# Fitting a nanobody to ribosomal protein bS20

How does a binder grip a helical surface where flexible, charged lysines surround small nonpolar patches? That is the problem posed by this site on small ribosomal subunit protein bS20. Every structure and every effect on binding described here is predicted by computation, not measured.

Target sequence: MANIKSQLKRIKTNRKATERNKAVKSEVKTAVRRFREAAAEGNGEKVTEALKVASKKLDKAVSKGVIHQNQAANKKSAMAKKAASL

Starting nanobody (VHH): EVQLQASGGGLVQPGGSLRLSCAASGISIGAVAMSWYRQAPGKQREVVATIAVMDITGYQDSVEGRFTISRDMAKNTVYLQMNSLKPEDTAVYFCNAARLTPRITRYWGQGTQVTVSS

Backbone model:
């Protein structure tokens, strides 16, 4: 009983962490995609807002250990350059 | 009227440092993306460094680690700290502001010459 109960708790805890990480990655992917869409439209207001949102989500994903800081830095830099060059 | 005044260029030896300044008037540098471009003789103008909203920065690969873009909101001024200068960095440097709303509009400053030579 105690061994089974401990195993079930571990499985539930692992599943919850995996789902949270998936949600964070999904939010980052969505934010970056919205930035790309805004940039393709040439809509400066949407680009500015999308850049802010994507940057915050990338930083949070790094702090949660969901993505590497180099990946976040590279994406932020690329988006900033794209926004400045429109 | 928007005006961007770039200054701080000069002659420096390889390995030396310079700090460029871009004083802005008629526009708030916090509301726009600010960039430094450079143009060497016979070459196209190229972006060197950008600072966007939330102080998100981007650099050309050849200057990353050596150049730092920053801004002082109280002075409405953008800076480019250039360290470990190489002869390849010789160019006229230009400050640019990109306002994205309501329409995308660009403003250019006068250039400031940077010469890196023995």

Residues are numbered sequentially along each chain, not by an antibody scheme. At the start, the binder's CDR2 loop lies against the target around Leu51 and Lys52, CDR1 touches target Ala84, and CDR3 reaches target Gly44, Glu45 and Leu86. Each candidate mutates the incumbent, the best design so far, and is compared with it.

## Candidate 1

Q: Is the variant with phenylalanine in place of Leu100 predicted to bind worse than the incumbent?

A: No, it is predicted to be about equivalent, so leucine stays. This CDR3 leucine rests against target Gly44. The ring keeps that contact and reaches target Ala83, while binder Ala33 loses touch with target Ala84. There appears to be room for a larger nonpolar group, without net benefit.

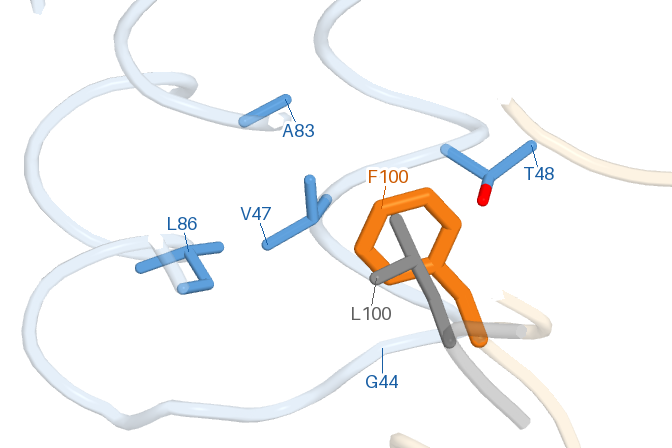
Phenylalanine (new, orange) in place of Leu100 (old, gray), with target residues including Gly44 and Ala83 in blue. These views use one predicted model apiece and draw its polar contacts as dashes; the text goes by what most predictions agree on, which may be fewer bonds.

## Candidate 2

Q: Categorise serine in place of Ile56: is it predicted to be affinity-enhancing, affinity-reducing or affinity-neutral?

A: Strongly affinity-reducing in the prediction, so it is dropped. The CDR2 isoleucine nestles among target Leu51, Ser55, Lys76 and Ala80. With serine, the binder cannot be placed reliably on the target. A small polar side chain probably cannot supply the nonpolar packing this spot needs.

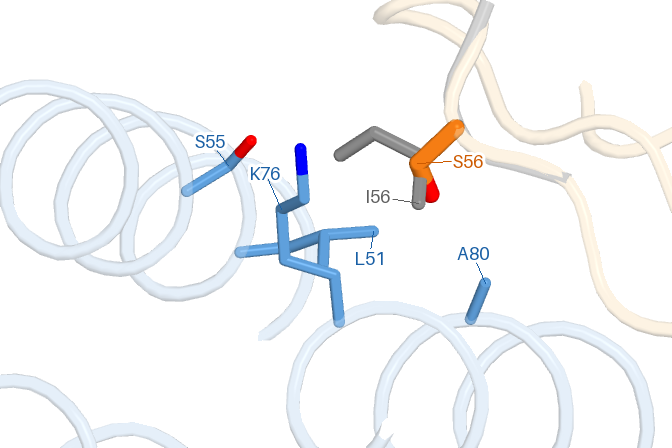
Serine in place of Ile56, overlaid on the earlier pose beside target Leu51, Ser55, Lys76 and Ala80.

## Candidate 3

Q: Is the variant with leucine in place of Ala33 expected to bind more tightly than the incumbent?

A: Yes, tighter binding is predicted, and it becomes the incumbent. In CDR1, alanine touches only target Ala84, whereas leucine covers target Ala83 as well. The longer side chain plausibly fills space above these small residues and shields their methyl groups from water.

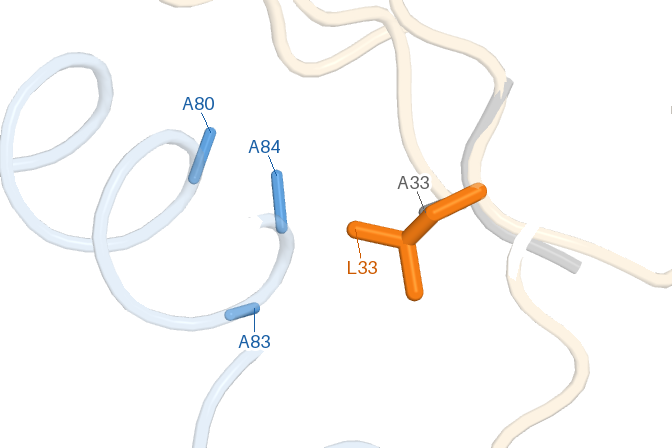
Leucine in place of Ala33, with target Ala80, Ala83 and Ala84.

## Candidate 4

Q: A colleague thinks that alanine in place of Tyr59 weakens predicted binding. Is that true?

A: No, predicted binding is comparable, and tyrosine stays. This CDR2 residue hydrogen-bonds to target Ser77 and Lys81 through its backbone, and alanine keeps the bond to Lys81. Because the backbone does the bonding, the ring probably contributes little.

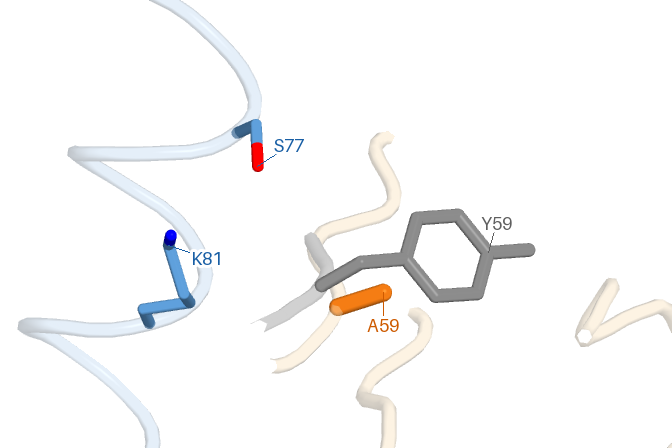
Alanine in place of Tyr59, with target Ser77 and Lys81.

## Candidate 5

Q: Is the variant with phenylalanine in place of Arg106 a worse binder than the incumbent in the model?

A: Yes, it is predicted to be far worse and is discarded. The CDR3 arginine hydrogen-bonds to the backbone of target Ala84 and Leu86, at the chain's end. The variant has no dependable bound arrangement, perhaps because phenylalanine offers no hydrogen-bond donor to the backbone oxygens there.

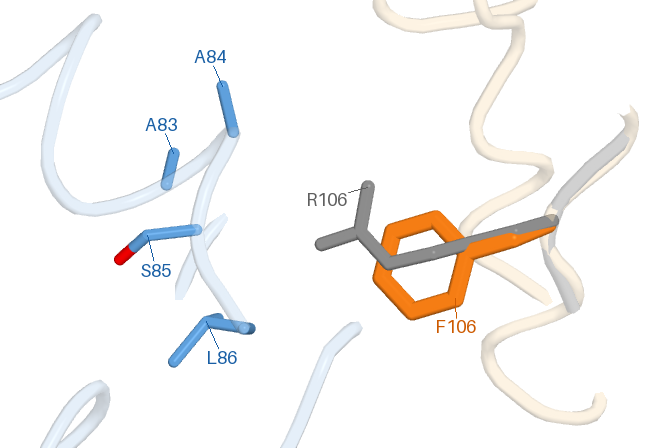
Phenylalanine in place of Arg106, overlaid on the earlier pose beside target Ala83 to Leu86.

## Candidate 6

Q: Is glycine in place of Ala52 computed to enhance affinity, reduce it or leave it unchanged?

A: It reduces computed affinity, so alanine stays. The CDR2 alanine only grazes target Leu51. Glycine makes no lasting target contact, and binder Leu33 loses target Ala84. Removing the methyl group may loosen the loop and disturb neighbouring packing.

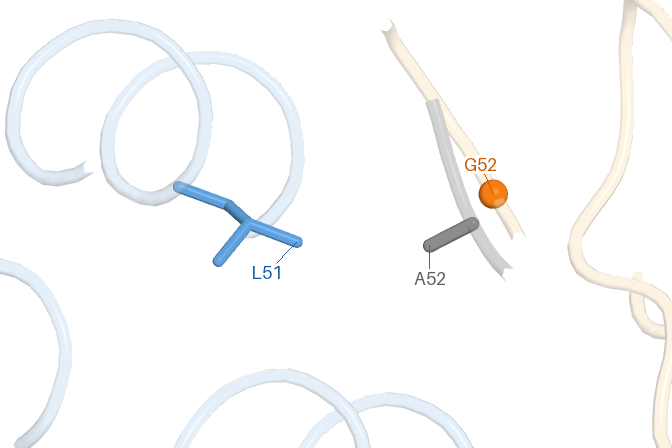
Glycine in place of Ala52, with target Leu51.

## Candidate 7

Q: Does tryptophan in place of Ile56 give tighter predicted binding than the incumbent has?

A: No, predicted binding is less tight, and isoleucine remains. In the incumbent, isoleucine lies against target Leu51 and Ser55. Tryptophan keeps both, spreads over target Ala54, Leu58, Lys76 and Met79, and hydrogen-bonds to Ser55. However, binder Val53 loses target Lys52, and binder Met54 loses target Lys56. The bulky ring may win its own contacts by displacing the rest of CDR2.

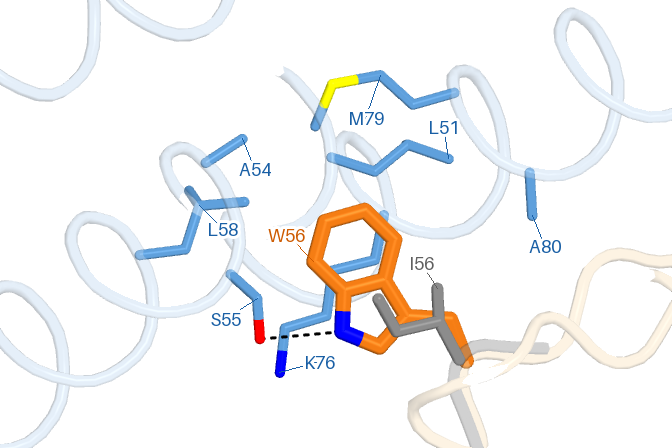
Tryptophan in place of Ile56, with target residues including Leu51, Ser55, Leu58, Lys76 and Met79.

## Candidate 8

Q: My colleague expects aspartate in place of Met54 to give poorer modelled binding. Do you agree?

A: Yes, modelled binding is poorer, so methionine is kept. This CDR2 methionine lies along target Lys52 and Lys56, while aspartate touches only Lys52. A negative charge looks attractive beside lysines, but no salt bridge appears. The short carboxylate may give up surrounding water for little return.

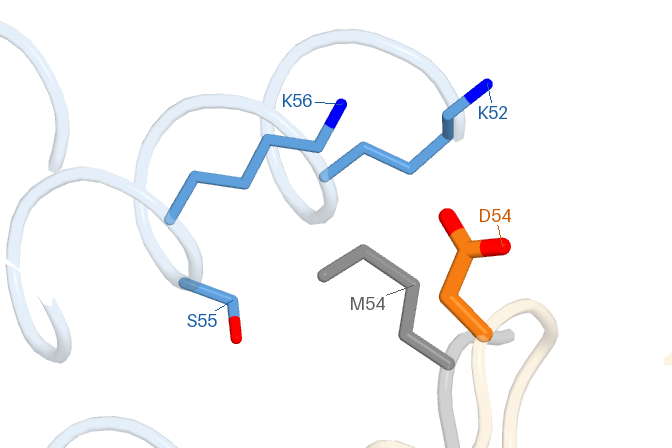
Aspartate in place of Met54, with target Lys52, Ser55 and Lys56.

## Candidate 9

Q: Is the variant with lysine in place of Leu100 expected to bind worse than the incumbent?

A: Yes, much worse by prediction, and it is rejected. Leucine sits against target Gly44, whereas the lysine variant finds no trustworthy placement. Glycine leaves the target backbone open to close packing, which probably suits leucine or phenylalanine better than a flexible, charged chain.

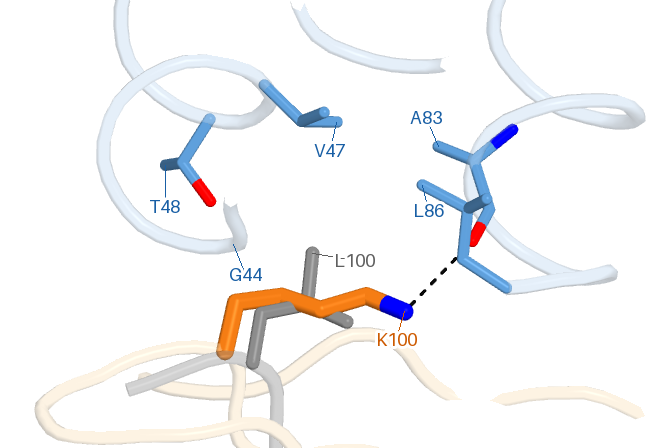
Lysine in place of Leu100, with target residues including Gly44, Val47 and Thr48.

## Candidate 10

Q: Categorise the predicted effect of valine in place of Leu100: affinity-enhancing, affinity-reducing or affinity-neutral?

A: Sharply affinity-reducing in the model, so leucine again stays. No reliable complex emerges to compare with leucine's contact on target Gly44. Being nonpolar is evidently not enough. Valine is shorter and branches next to the backbone, so it may lack the reach that leucine and phenylalanine share.

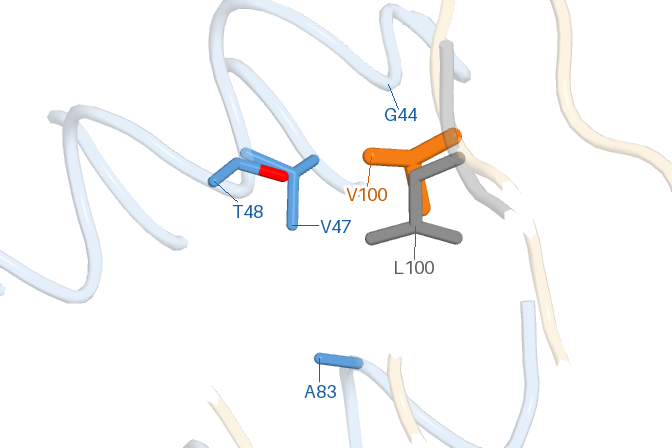
Valine in place of Leu100, with target Gly44, Val47, Thr48 and Ala83.

## Candidate 11

Q: Is the variant with lysine in place of Pro102 modelled to bind more tightly than the incumbent?

A: Yes, more tightly in the model, and it takes over as incumbent. The CDR3 proline has no persistent target contact, but lysine leans on target Glu45, which binder Thr101 releases. Backbone-to-backbone hydrogen bonds now join binder Leu100 to target Glu45 and binder Thr101 to target Gly44. Removing proline's rigid ring may let the loop settle into this pairing, and the opposite charges may help.

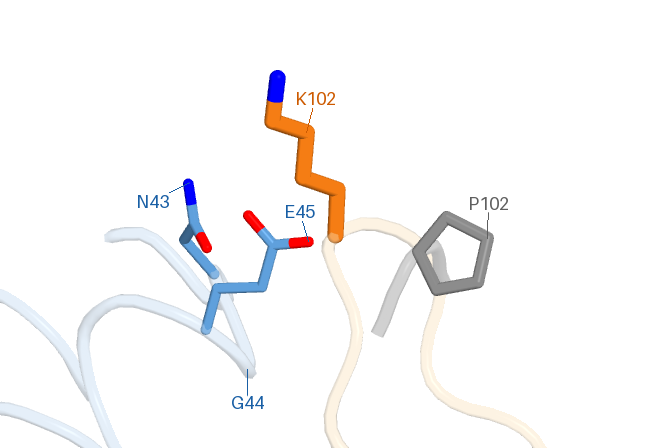
Lysine in place of Pro102, with the old binder overlaid on the new pose beside target Asn43, Gly44 and Glu45.

## Candidate 12

Q: Is it true, as a colleague suggests, that leucine in place of Arg106 lowers predicted affinity?

A: Yes, predicted affinity falls steeply, and arginine is retained. In this incumbent, arginine hydrogen-bonds to the backbone of target Ala84. With leucine, the binder's position becomes uncertain. Like phenylalanine, this side chain cannot donate a hydrogen bond, which again suggests that the position needs one.

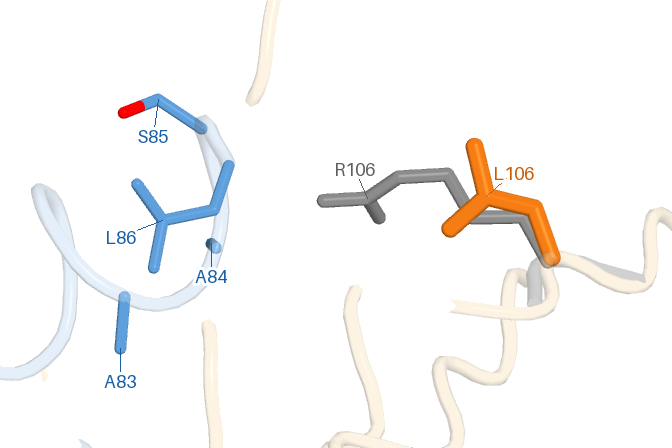
Leucine in place of Arg106, overlaid on the earlier pose beside target Ala83 to Leu86.

## Candidate 13

Q: With aspartate in place of Ala31 and histidine in place of Arg106, is predicted binding worse than the incumbent's?

A: No, it is predicted to be better, and both mutations carry forward. Position 31, in CDR1, makes no steady contact before or after. Histidine hydrogen-bonds to the backbone of target Leu86, where arginine uses that of Ala84. Meanwhile binder Val53 loses target Leu51, and binder Ile56 loses target Lys76. These contacts do not explain the gain, and neither mutation can be credited alone.

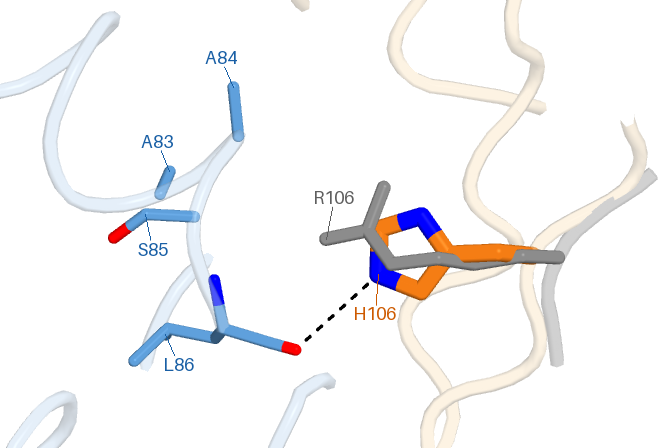
Histidine in place of Arg106, with target Ala83 to Leu86.

## Candidate 14

Q: How would you class glutamate in place of Arg99: enhancing, reducing or neutral for predicted affinity?

A: About neutral for predicted affinity, so the incumbent stands. Neither residue at this CDR3 position engages the target consistently, which probably explains why even a charge reversal matters so little.

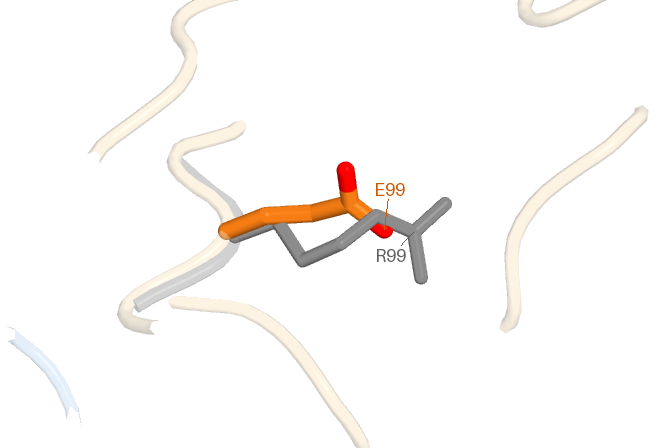
Glutamate in place of Arg99, with no target residue near enough to draw.

## Candidate 15

Q: Do phenylalanine in place of Met54 and arginine in place of Tyr59 together tighten computed binding?

A: No, computed binding is less tight, and neither is kept. Phenylalanine retains methionine's contact with target Lys52 but not Lys56. Arginine preserves tyrosine's backbone hydrogen bonds to target Ser77 and Lys81. A rigid ring might fit poorly, or added positive charge might be unwelcome among lysines, but the pair cannot separate these possibilities.

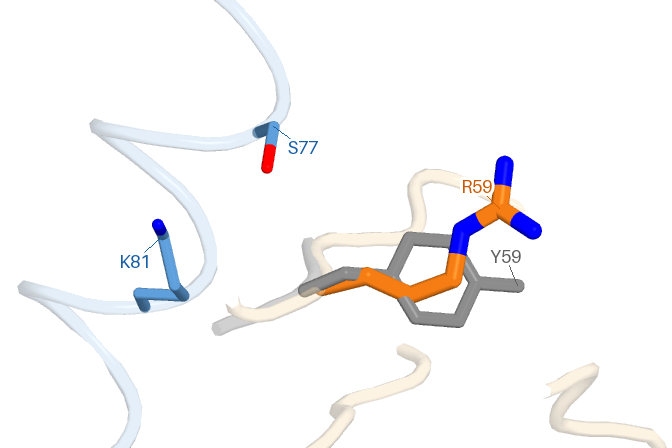
Arginine in place of Tyr59, with target Ser77 and Lys81.

## Candidate 16

Q: My colleague believes that glutamine in place of Met54 makes predicted binding poorer. What is your opinion?

A: Predicted binding is comparable, and methionine stays. Glutamine touches target Lys52 and gives up Lys56, just as aspartate does, so losing that contact cannot alone explain aspartate's result. What methionine and glutamine share, and what may matter, is a flexible, uncharged chain of similar length.

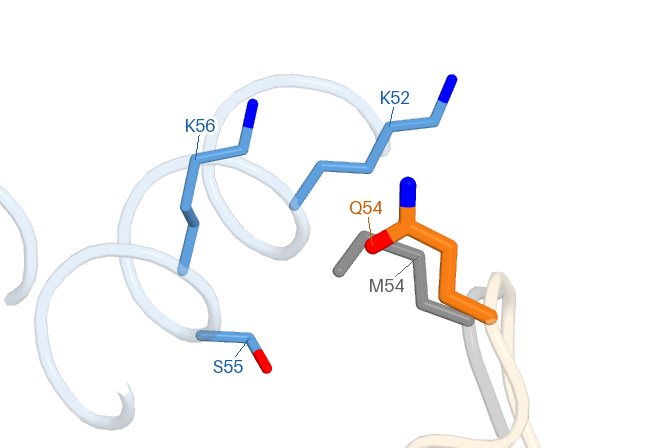
Glutamine in place of Met54, with target Lys52, Ser55 and Lys56.

## The resulting design

The best design overall is candidate 13. It carries aspartate in place of Ala31, leucine in place of Ala33, lysine in place of Pro102 and histidine in place of Arg106. It is predicted to bind far better than the starting nanobody, and its interface is modelled with confidence.

Final sequence: EVQLQASGGGLVQPGGSLRLSCAASGISIGDVLMSWYRQAPGKQREVVATIAVMDITGYQDSVEGRFTISRDMAKNTVYLQMNSLKPEDTAVYFCNAARLTKRITHYWGQGTQVTVSS

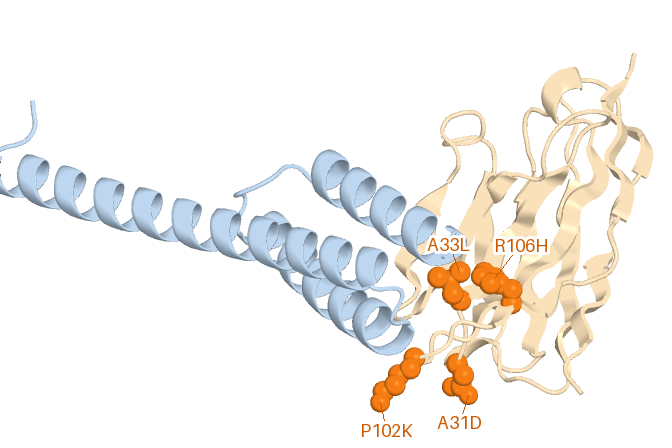
The whole final complex, with the target pale blue, the binder pale orange and the side chains that differ from the start as orange spheres.

## What this target wants

The predictions favor well-sized nonpolar side chains at three binder positions: leucine at 33 over target Ala83 and Ala84, isoleucine at 56 against target Leu51 and Ser55, and leucine or phenylalanine at 100 on target Gly44.

They also favor hydrogen bonds to the target's backbone. Binder position 106 appears to need a donor, such as arginine or histidine, at the target's C-terminus, and lysine at 102 comes with backbone pairing between CDR3 and target Gly44 and Glu45. In the final model, the binder's framework adds a hydrogen bond from Tyr37 to target Ala84 and a salt bridge from Asp61 to target Lys81, neither tested by mutation.

Binder position 54 suits methionine or glutamine, while 59 tolerates alanine and 99 tolerates glutamate. The predictions argue against glycine at 52, aspartate at 54, serine or tryptophan at 56, lysine or valine at 100, and purely nonpolar side chains at 106.